The binder, an antibody Fv, covered a face of beta strands and the adjoining loops on a lipocalin-like domain-containing protein from Mesorhizobium. Its heavy chain (HC) lay mostly across the strands, while its light chain (LC) mainly met an arginine-bearing loop beside them.

Target sequence: MPPGEDVPAKYVAFSGIWGGQLDGMYDGKLAVLTITRGGNVTATYAWGDVADNKPGVADGEGKIFGNTLKLRRLPNGADVSAVIQADGTLAVTYGLADRTYTGTFTKQ

Starting design: VH: EVQLVQSGAEVKKPGASVKVSCKASGYIFLYHIMHWVRQAPGQGLEWIGGISALLDVTIYRRKFQGRVTMTADTSTSTVYMELSSLRSEDTAVYYCARQNSYDFGYWGQGTLVTVSS VL: DVQVTQSPSSLSASVGDRVTITCRSSQSLDDPYGSILLSWYLHKPGKAPQLLIYEASNRASGVPDRFSGSGSGTDFTLTISSLQPEDFATYYCMQLEGAIFTFGQGTKVEIK

A model of the two together, with the target as the first chain:
């Protein structure tokens, strides 16, 4: 679904389906489904194996702060944030327990 | 209005397979994960698994891994659940349910699957 | 696997009674960033389950205010403040942990 009316262009940049690998090895997919003018987001995130965490998928909510999308904590305990880059990619940070994983996601 | 309409009741012999359908309407099909939940006679609700058609991901409860397959047909907004190697304890009403964030807000009407010799 | 235990398994009550059902998880369902991953459902024979409470304490759309949920950590409660004739049913909690959903075993509320 495209973003709602009057959504700032900087928020619209997050819209779409994004994929990549965390630390070059762990698959992730992020779908940013709706975005409001206030930066509220609905999303779906799918994660592959990360350490001992089994693969999964969850619907979620998030909010854009400046150039950063931050999701509510996923049901597996992960904290996901994404920074929109000038080249149109997302710099994704995936925090699980005391570990942090990073990767570049590209629009699919 | 959101509706989930399931296929009709099935009677199967042990060892067979059953494929139950759930046709969704009233919302953007790809935006929500669809789940399957069953209730055997005299038992509680039991989650079987779910499918994100958008991301092409399935998750199954370990008990059903290897016997269940969930698929989606986006052109008809329909999710399918196939359960193989049926046993008498698989006799149950099978429900599809649409996920809203962390819960199941919309449910199909249920499909009775009876496994008997 | 995470286990979820409801109590009581069944109860008998009269119209107008206050009913309390508890749900206990083997793991904390609190999230310091704001999510409590427990919901409550009503189920009557021959009908689909119906969502009552999401995220422990929020009533779903159209659910009467006599239904309330509370709790955190491992212990959660569904309360019906004044039981109505249409409330005789089986009630389930459901938890989400990881990508796995687990229902409690159910609490049957019967007319006395």
């Amino acid at each position: 679904m495209p973003p709602g009316e009057d959504v700032p262009a900087k928020y619209v940049a997050f819209s779409g389906i994004w994929g990549g690998q965390l630390d070059g090895m762990y698959d992730g997919k992020l779908a940013v489904l709706t975005i409001t003018r206030g930066g509220n987001v609905t999303a779906t995130y799918a994660w592959g194996d990360v350490a001992d965490n089994k693969p999964g998928v969850a619907d979620g909510e998030g909010k854009i702060f400046g150039n950063t999308l931050k999701l509510r904590r996923l049901p597996n305990g992960a904290d996901v944030s994404a920074v929109i880059q000038a080249d149109g990619t997302l710099a994704v940070t995936y925090g699980l327990a005391d570990r942090t994983y990073t990767g570049t996601f590209t629009k699919q | 209005e959101v509706q989930l309409v399931q296929s009709g009741a099935e009677v199967k012999k042990p060892g067979a397979s059953v494929k139950v359908s759930c046709k969704a309407s009233g919302y953007i099909f790809l935006y929500h994960i669809m789940h399957w939940v069953r209730q055997a006679p005299g038992q509680g609700l039991e989650w079987i698994g779910g499918i994100s058609a958008l991301l092409d991901v399935t998750i199954y409860r370990r008990k059903f891994q290897g016997r269940v397959t969930m698929t989606a047909d986006t052109s008809t907004s329909t999710v399918y659940m196939e359960l193989s190697s049926l046993r008498s304890e698989d006799t149950a009403v099978y429900y599809c349910a649409r996920q809203n964030s962390y819960d199941f807000g919309y449910w199909g009407q249920g499909t009775l699957v009876t496994v008997s010799s | 696997d995470v286990q979820v235990t409801q109590s009581p398994s069944s109860l008998s009550a009269s119209v107008g009674d206050r009913v309390t059902i508890t749900c206990r998880s083997s793991q904390s369902l609190d999230d310091p960033y704001g999510s409590i991953l427990l919901s409550w459902y009503l189920h009557k024979p021959g009908k689909a389950p119906q969502l009552l409470i999401y995220e422990a304490s929020n009533r779903a759309s159209g659910v009467p205010d006599r239904f309330s949920g509370s709790g955190s950590g491992t212990d959660f409660t569904l309360t019906i403040s004044s039981l109505q004739p249409e409330d005789f049913a089986t009630y389930y909690c459901m938890q989400l942990e990881g990508a796995i959903f687990t229902f409690g075993q159910g609490t049957k509320v019967e007319i006395k």

Numbering is sequential along each chain rather than by an antibody scheme. The covered strands included target K29, T44 to W47 and G56 to E61, and the loop presented R72, R73 and P75. All structures and outcomes here were computed, and binding was never measured. Each variant was built on, and compared with, the best design so far, called the reference.

## HC L55->V and LC L37->Y

HC L55 lay against target K29, T44 and A46, with a backbone hydrogen bond to K29, and LC L37 rested on target P75. With valine and tyrosine in their places, the variant ranked worse. The model could not place it reliably, so neither the shorter HC side chain nor the bulkier LC one could be singled out.

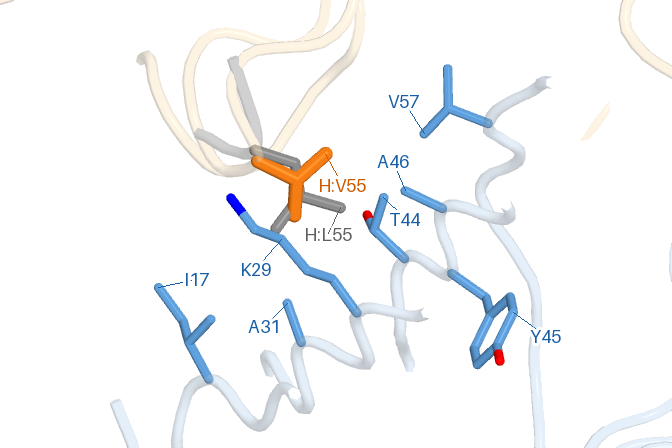
HC L55->V, with the old side chain in gray, the new one in orange and target residues, including K29, T44 and A46, in blue. Each close-up shows one of several predicted models, with close polar atoms joined by dashes; the discussion ignores those that don't recur across predictions.

## HC S52->P and HC L55->D

HC S52, which grazed target T44 and V57, became proline, while HC L55, beside target K29 and A46, became aspartate. Binding was predicted to weaken greatly, and no dependable pose emerged. Proline may have distorted CDR-H2, or burying a charge at the leucine's site may have been costly.

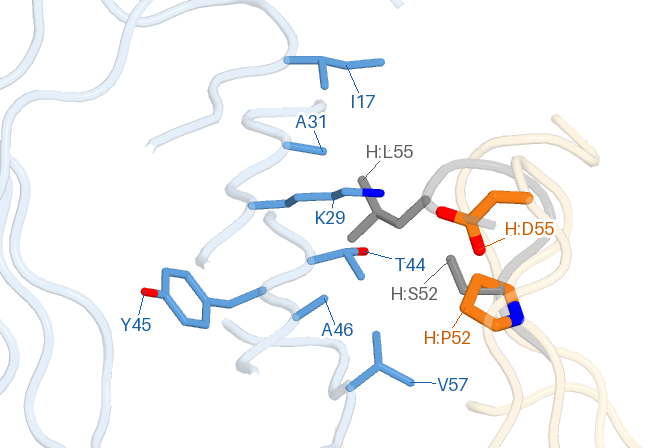
HC S52->P and L55->D laid onto the reference pose, near target K29, T44, A46 and V57.

## HC Y31->H

The tyrosine at HC 31, in CDR-H1, touched target M1 and L33. Histidine ranked better and was carried forward. It kept the same two partners, so the contacts did not explain the gain, though a smaller ring may have fitted this edge of the site more easily.

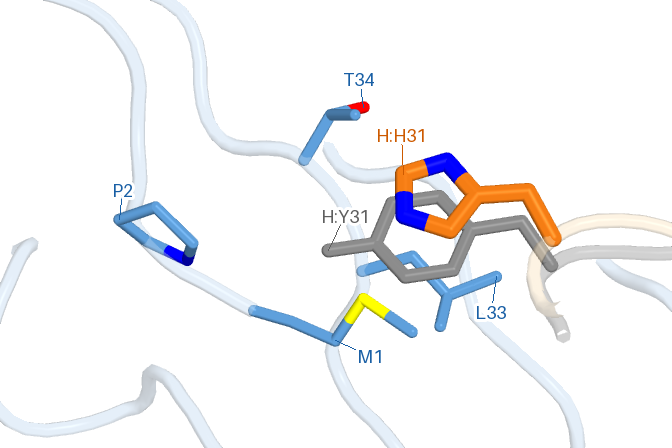
HC Y31->H beside target M1, P2, L33 and T34.

## LC D31->Y

In CDR-L1, LC D31 sat against target R73. Replacing it with tyrosine left the ranking about the same, and the reference stood. The ring only brushed target G77, suggesting that the aspartate's contact with the arginine was dispensable.

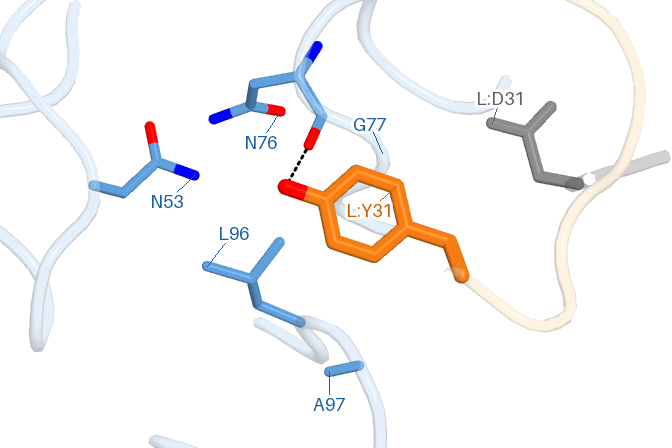
LC D31->Y, with the old binder laid onto the new pose, near target N53, N76 and G77.

## HC H31->W

This replacement put tryptophan where HC H31 met target M1 and L33. By the model, the variant was far less likely to bind, and its placement was uncertain. With histidine ahead of both tyrosine and tryptophan, limited room at this position was a plausible reading.

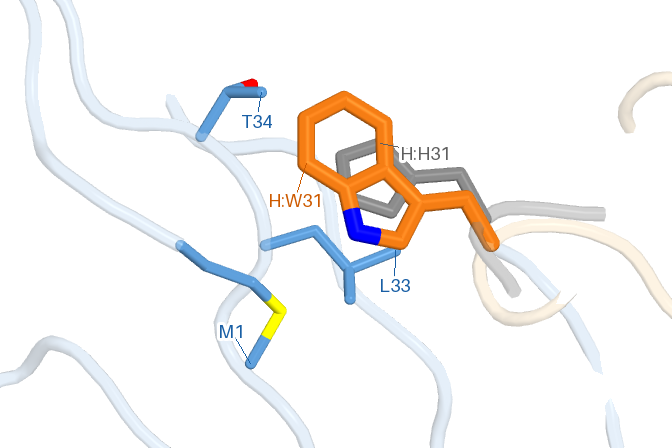
HC H31->W with target M1, L33 and T34.

## HC S52->K and LC L96->F

HC S52 made light contact with target T44 and V57, and LC L96 leaned on target P75. Lysine and phenylalanine together ranked far worse. There was no trustworthy pose to inspect, but both replacements added bulk, and either could have crowded the interface.

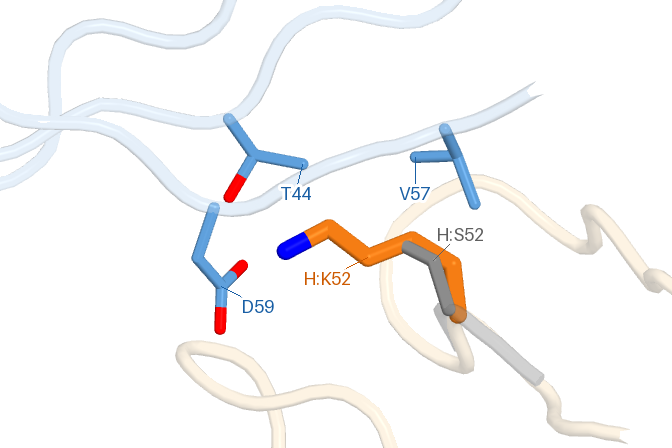
HC S52->K laid onto the reference pose, beside target T44, V57 and D59.

## LC E97->D

LC E97, in CDR-L3, only just reached target P75. Shortening it to aspartate was predicted to strengthen binding, and this variant became the reference. The charge and the glancing contact were both unchanged, leaving no evident explanation at the interface.

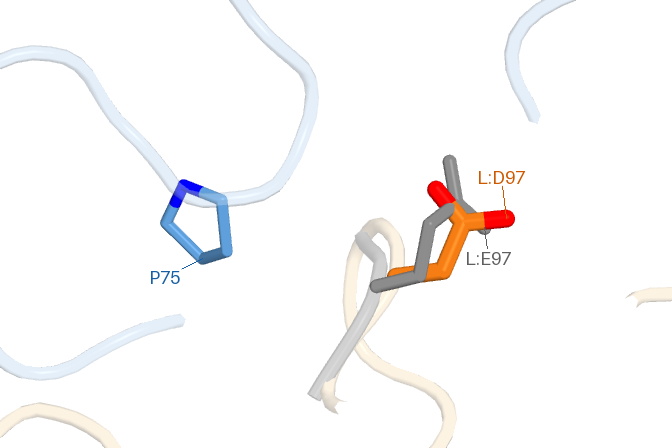
LC E97->D next to target P75.

## HC H32->Q

Glutamine replaced HC H32, a CDR-H1 residue that skimmed target D59. The variant ranked far worse. Glutamine skimmed D59 too, and HC L54, L55 and Q99 even gained contacts with target A31, A46 and D59, respectively. These contacts did not account for the drop; perhaps the ring had helped to shape the binder's own loop.

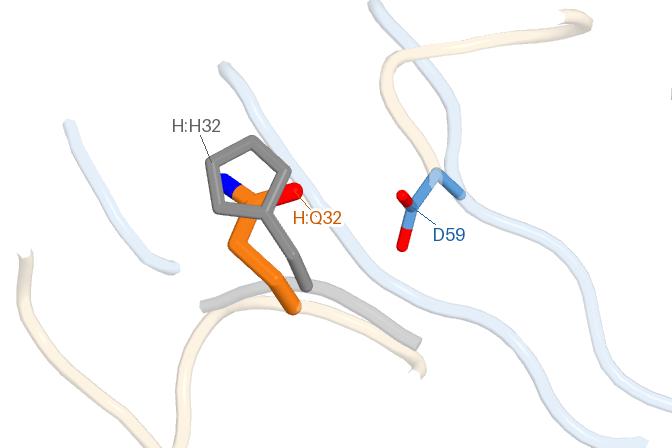
HC H32->Q next to target D59.

## HC V57->F

HC V57, in CDR-H2, met the target's own V57 in a small nonpolar contact. With phenylalanine there, the design was predicted to bind much more weakly. The ring spread over target A46, P55, G56 and V57, but HC L55 lost its backbone hydrogen bond to target K29. Making room for the ring may have displaced the loop, costing more than the wider contact returned.

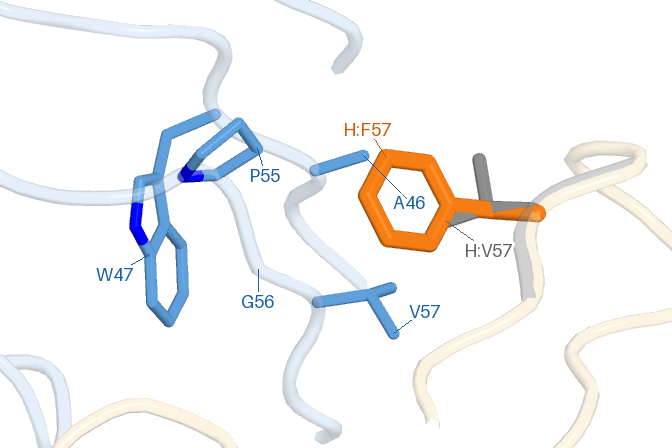
HC V57->F among target A46, W47, P55, G56 and V57.

## HC H32->Y and LC Y33->G

HC H32, at the fringe of target D59, became tyrosine, and LC Y33, which lay along target R73, became glycine. Predicted binding was essentially unchanged, and neither replacement was kept. HC Y32 still grazed D59, while LC G33 had no consistent target contact. Unless the two effects cancelled, the LC ring was expendable and HC 32 accepted another aromatic residue more readily than glutamine.

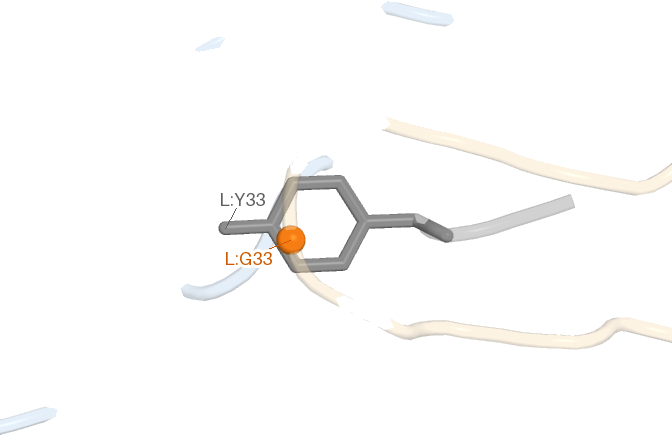
LC Y33->G, with the old binder laid onto the new pose and no target residue near enough to draw.

## HC I33->Y and LC L37->V

HC I33 covered target V57, A58 and D59 and made a backbone hydrogen bond to D59; LC L37 touched target P75. Changing them to tyrosine and valine made binding far less likely, by the model. No reliable complex was obtained. Tyrosine may have been too large against the strand, or valine too short to reach the proline.

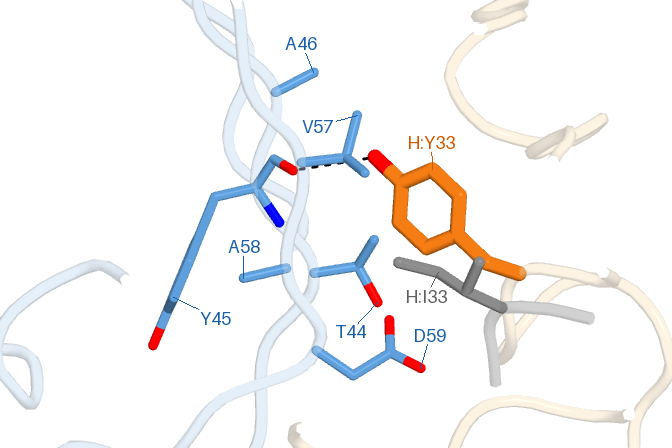
HC I33->Y with target T44, V57, A58 and D59.

## HC L54->V and LC I36->R

HC L54 rested on target I17, while LC I36 had only marginal contact with target R72. The variant carrying valine and arginine ranked better, and both replacements entered the reference. HC V54 touched target A31 as well as I17, and neighbouring HC L55 gained contacts with target A31, Y45 and A46. LC R36 sat near target R72, a pairing of like charges that would normally repel. The smaller valine may have let CDR-H2 settle closer to the strands, but neither replacement was tested alone.

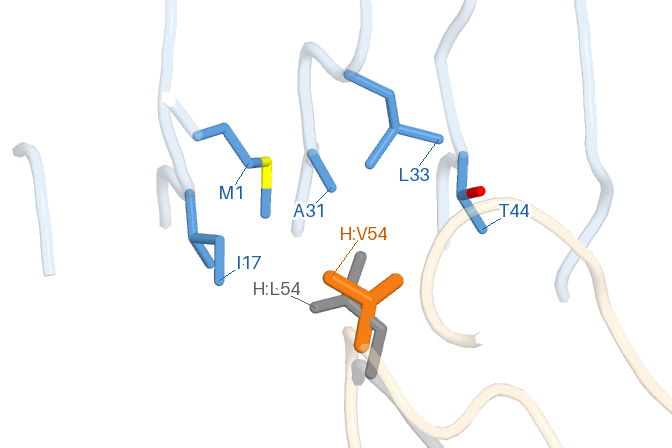
HC L54->V near target I17, A31, L33 and T44.

## HC I59->E

The isoleucine at HC 59 lay over target G56. Glutamate in its place was predicted to weaken binding. It made only faint contact with target P55 and G56. Glycine leaves the backbone exposed, and a nonpolar side chain probably covered that flat patch better than a carboxylate, which prefers water.

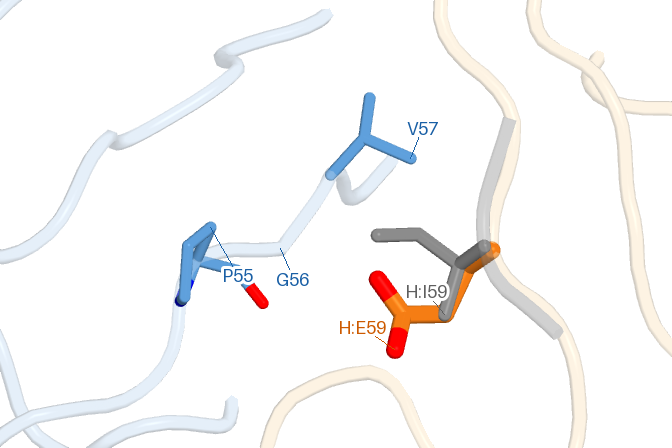
HC I59->E beside target P55, G56 and V57.

## HC V57->W

HC V57, still paired with target V57, was changed to tryptophan. This variant ranked worse. The indole reached target K29, A46, W47, G48 and V57 and hydrogen-bonded to the backbone of G56. However, HC I59 came off target G56, and HC S101 lost its hydrogen bond to target E61. As with phenylalanine, a large ring seemed to gain its contacts at the expense of others.

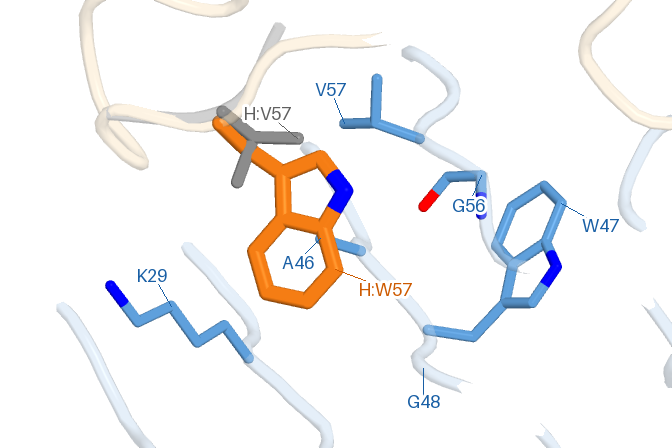
HC V57->W among target K29, A46, W47, G48, G56 and V57.

## LC D97->Q

LC D97, which lightly touched target P75, gave way to neutral glutamine. The ranking hardly moved, so aspartate stayed. Glutamine made the same slight contact, suggesting that a negative charge was not required here.

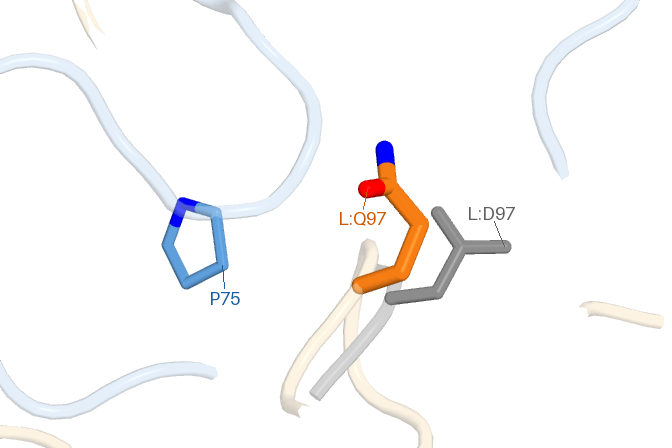
LC D97->Q next to target P75.

## HC I33->D and LC Y33->T

Aspartate replaced HC I33, which spanned target V57 to D59 with a backbone hydrogen bond to the latter, and threonine replaced LC Y33 beside target R73. The variant was predicted to bind far more weakly and could not be positioned with confidence. Since removing the LC ring had seemed tolerable earlier, an acid next to target D59 was the likelier cause, although it was not isolated.

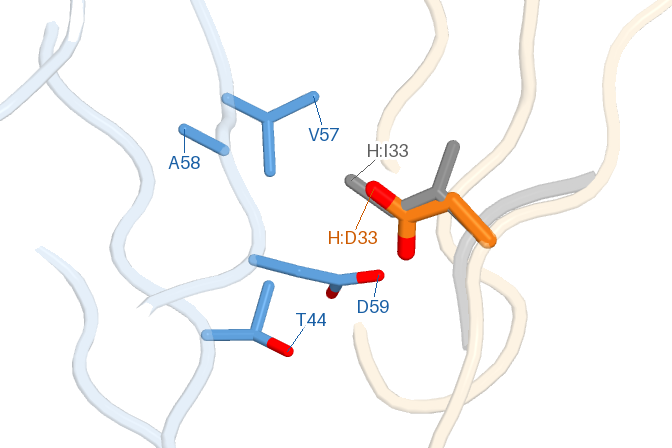
HC I33->D laid onto the reference pose, near target T44, V57, A58 and D59.

## HC S101->L

In CDR-H3, HC S101 formed a hydrogen bond with target E61. The leucine variant was predicted to bind more tightly and became the reference. Leucine lay along target D59, G60 and E61, while HC I33 gained contact with target T44 and HC Q99 with target D59. HC I33 lost its backbone hydrogen bond to D59, and HC Y102 left target R72. Covering the strand around a glycine apparently outweighed these losses and that of the serine's hydrogen bond.

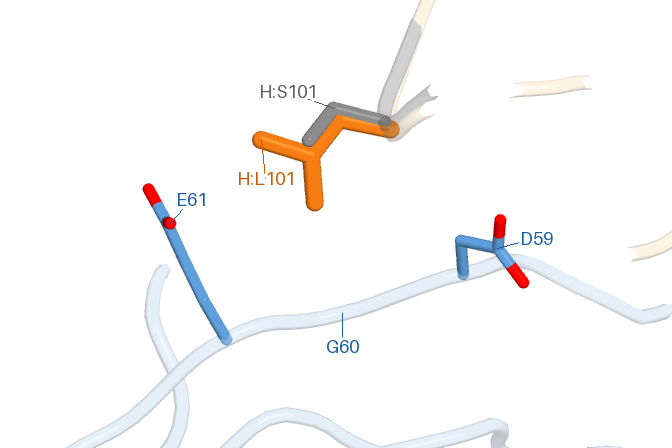
HC S101->L with target D59, G60 and E61.

## LC A99->M

The methyl group of LC A99, in CDR-L3, sat against target W47 and G56. Methionine ranked far worse. It touched target G56 and V57 but not W47. Elsewhere, HC Q99 lost contact with target D59, HC I33 regained its backbone hydrogen bond to that residue, and HC S52 pressed on target V57. The longer side chain probably did not fit beside W47 and shifted the interface.

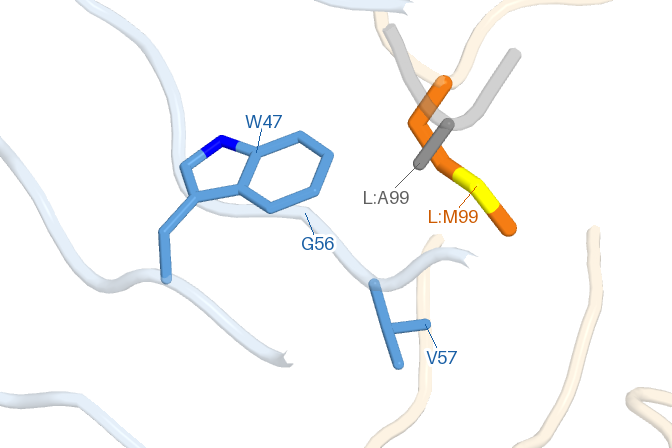
LC A99->M beside target W47, G56 and V57.

## The best design and what the target favors

Best design overall: VH: EVQLVQSGAEVKKPGASVKVSCKASGYIFLHHIMHWVRQAPGQGLEWIGGISAVLDVTIYRRKFQGRVTMTADTSTSTVYMELSSLRSEDTAVYYCARQNLYDFGYWGQGTLVTVSS VL: DVQVTQSPSSLSASVGDRVTITCRSSQSLDDPYGSRLLSWYLHKPGKAPQLLIYEASNRASGVPDRFSGSGSGTDFTLTISSLQPEDFATYYCMQLDGAIFTFGQGTKVEIK

This design carried HC Y31->H, L54->V and S101->L, together with LC I36->R and E97->D. It ranked far better than the start, and its interface was predicted with confidence.

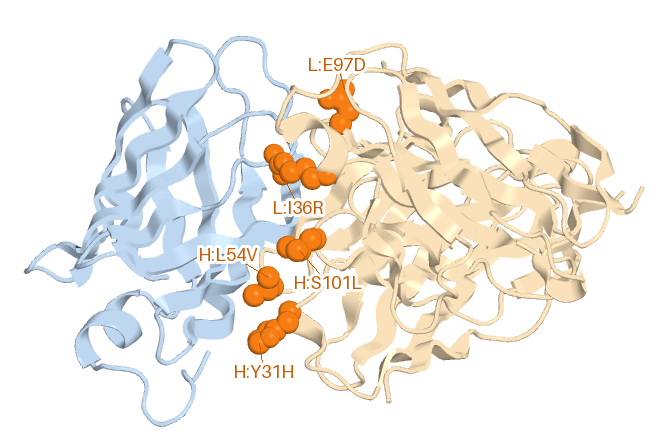
The whole final complex, with the target in pale blue, the binder in pale orange and side chains that differ from the start as orange spheres.

On the strands, the predictions favored small to medium nonpolar side chains. HC I33 covered target T44 and V57 to D59, and HC V54 met target I17 and A31. HC L55 lay over target A31 and T44 to A46 while keeping its backbone hydrogen bond to target K29. HC V57 and I59 covered target V57 and G56, HC L101 lay along target D59 to E61, and LC A99 fitted beside target W47. Next to target L33, histidine was the preferred ring at HC 31.

On the loop, target P75 was surrounded by HC Y102, LC L37 and LC L96, and its backbone was hydrogen-bonded to that of LC G98. LC E55 formed a salt bridge with target R72, and LC R36, despite the nearby positive charge, lay against target R73 and hydrogen-bonded to its backbone. None of these binder positions was varied alone, so their individual needs remained less certain. LC 31 and LC 33 appeared tolerant, and LC 97 did about equally well with aspartate or glutamine.

The predictions argued against large rings at HC 57, tryptophan at HC 31, glutamine at HC 32, glutamate at HC 59 and methionine at LC 99. Replacements at HC 33, 52 and 55 and at LC 37 and 96 also fared poorly, though always in pairs. Overall, they favored a close nonpolar fit along the strands over bulky side chains that added contacts while disturbing existing ones.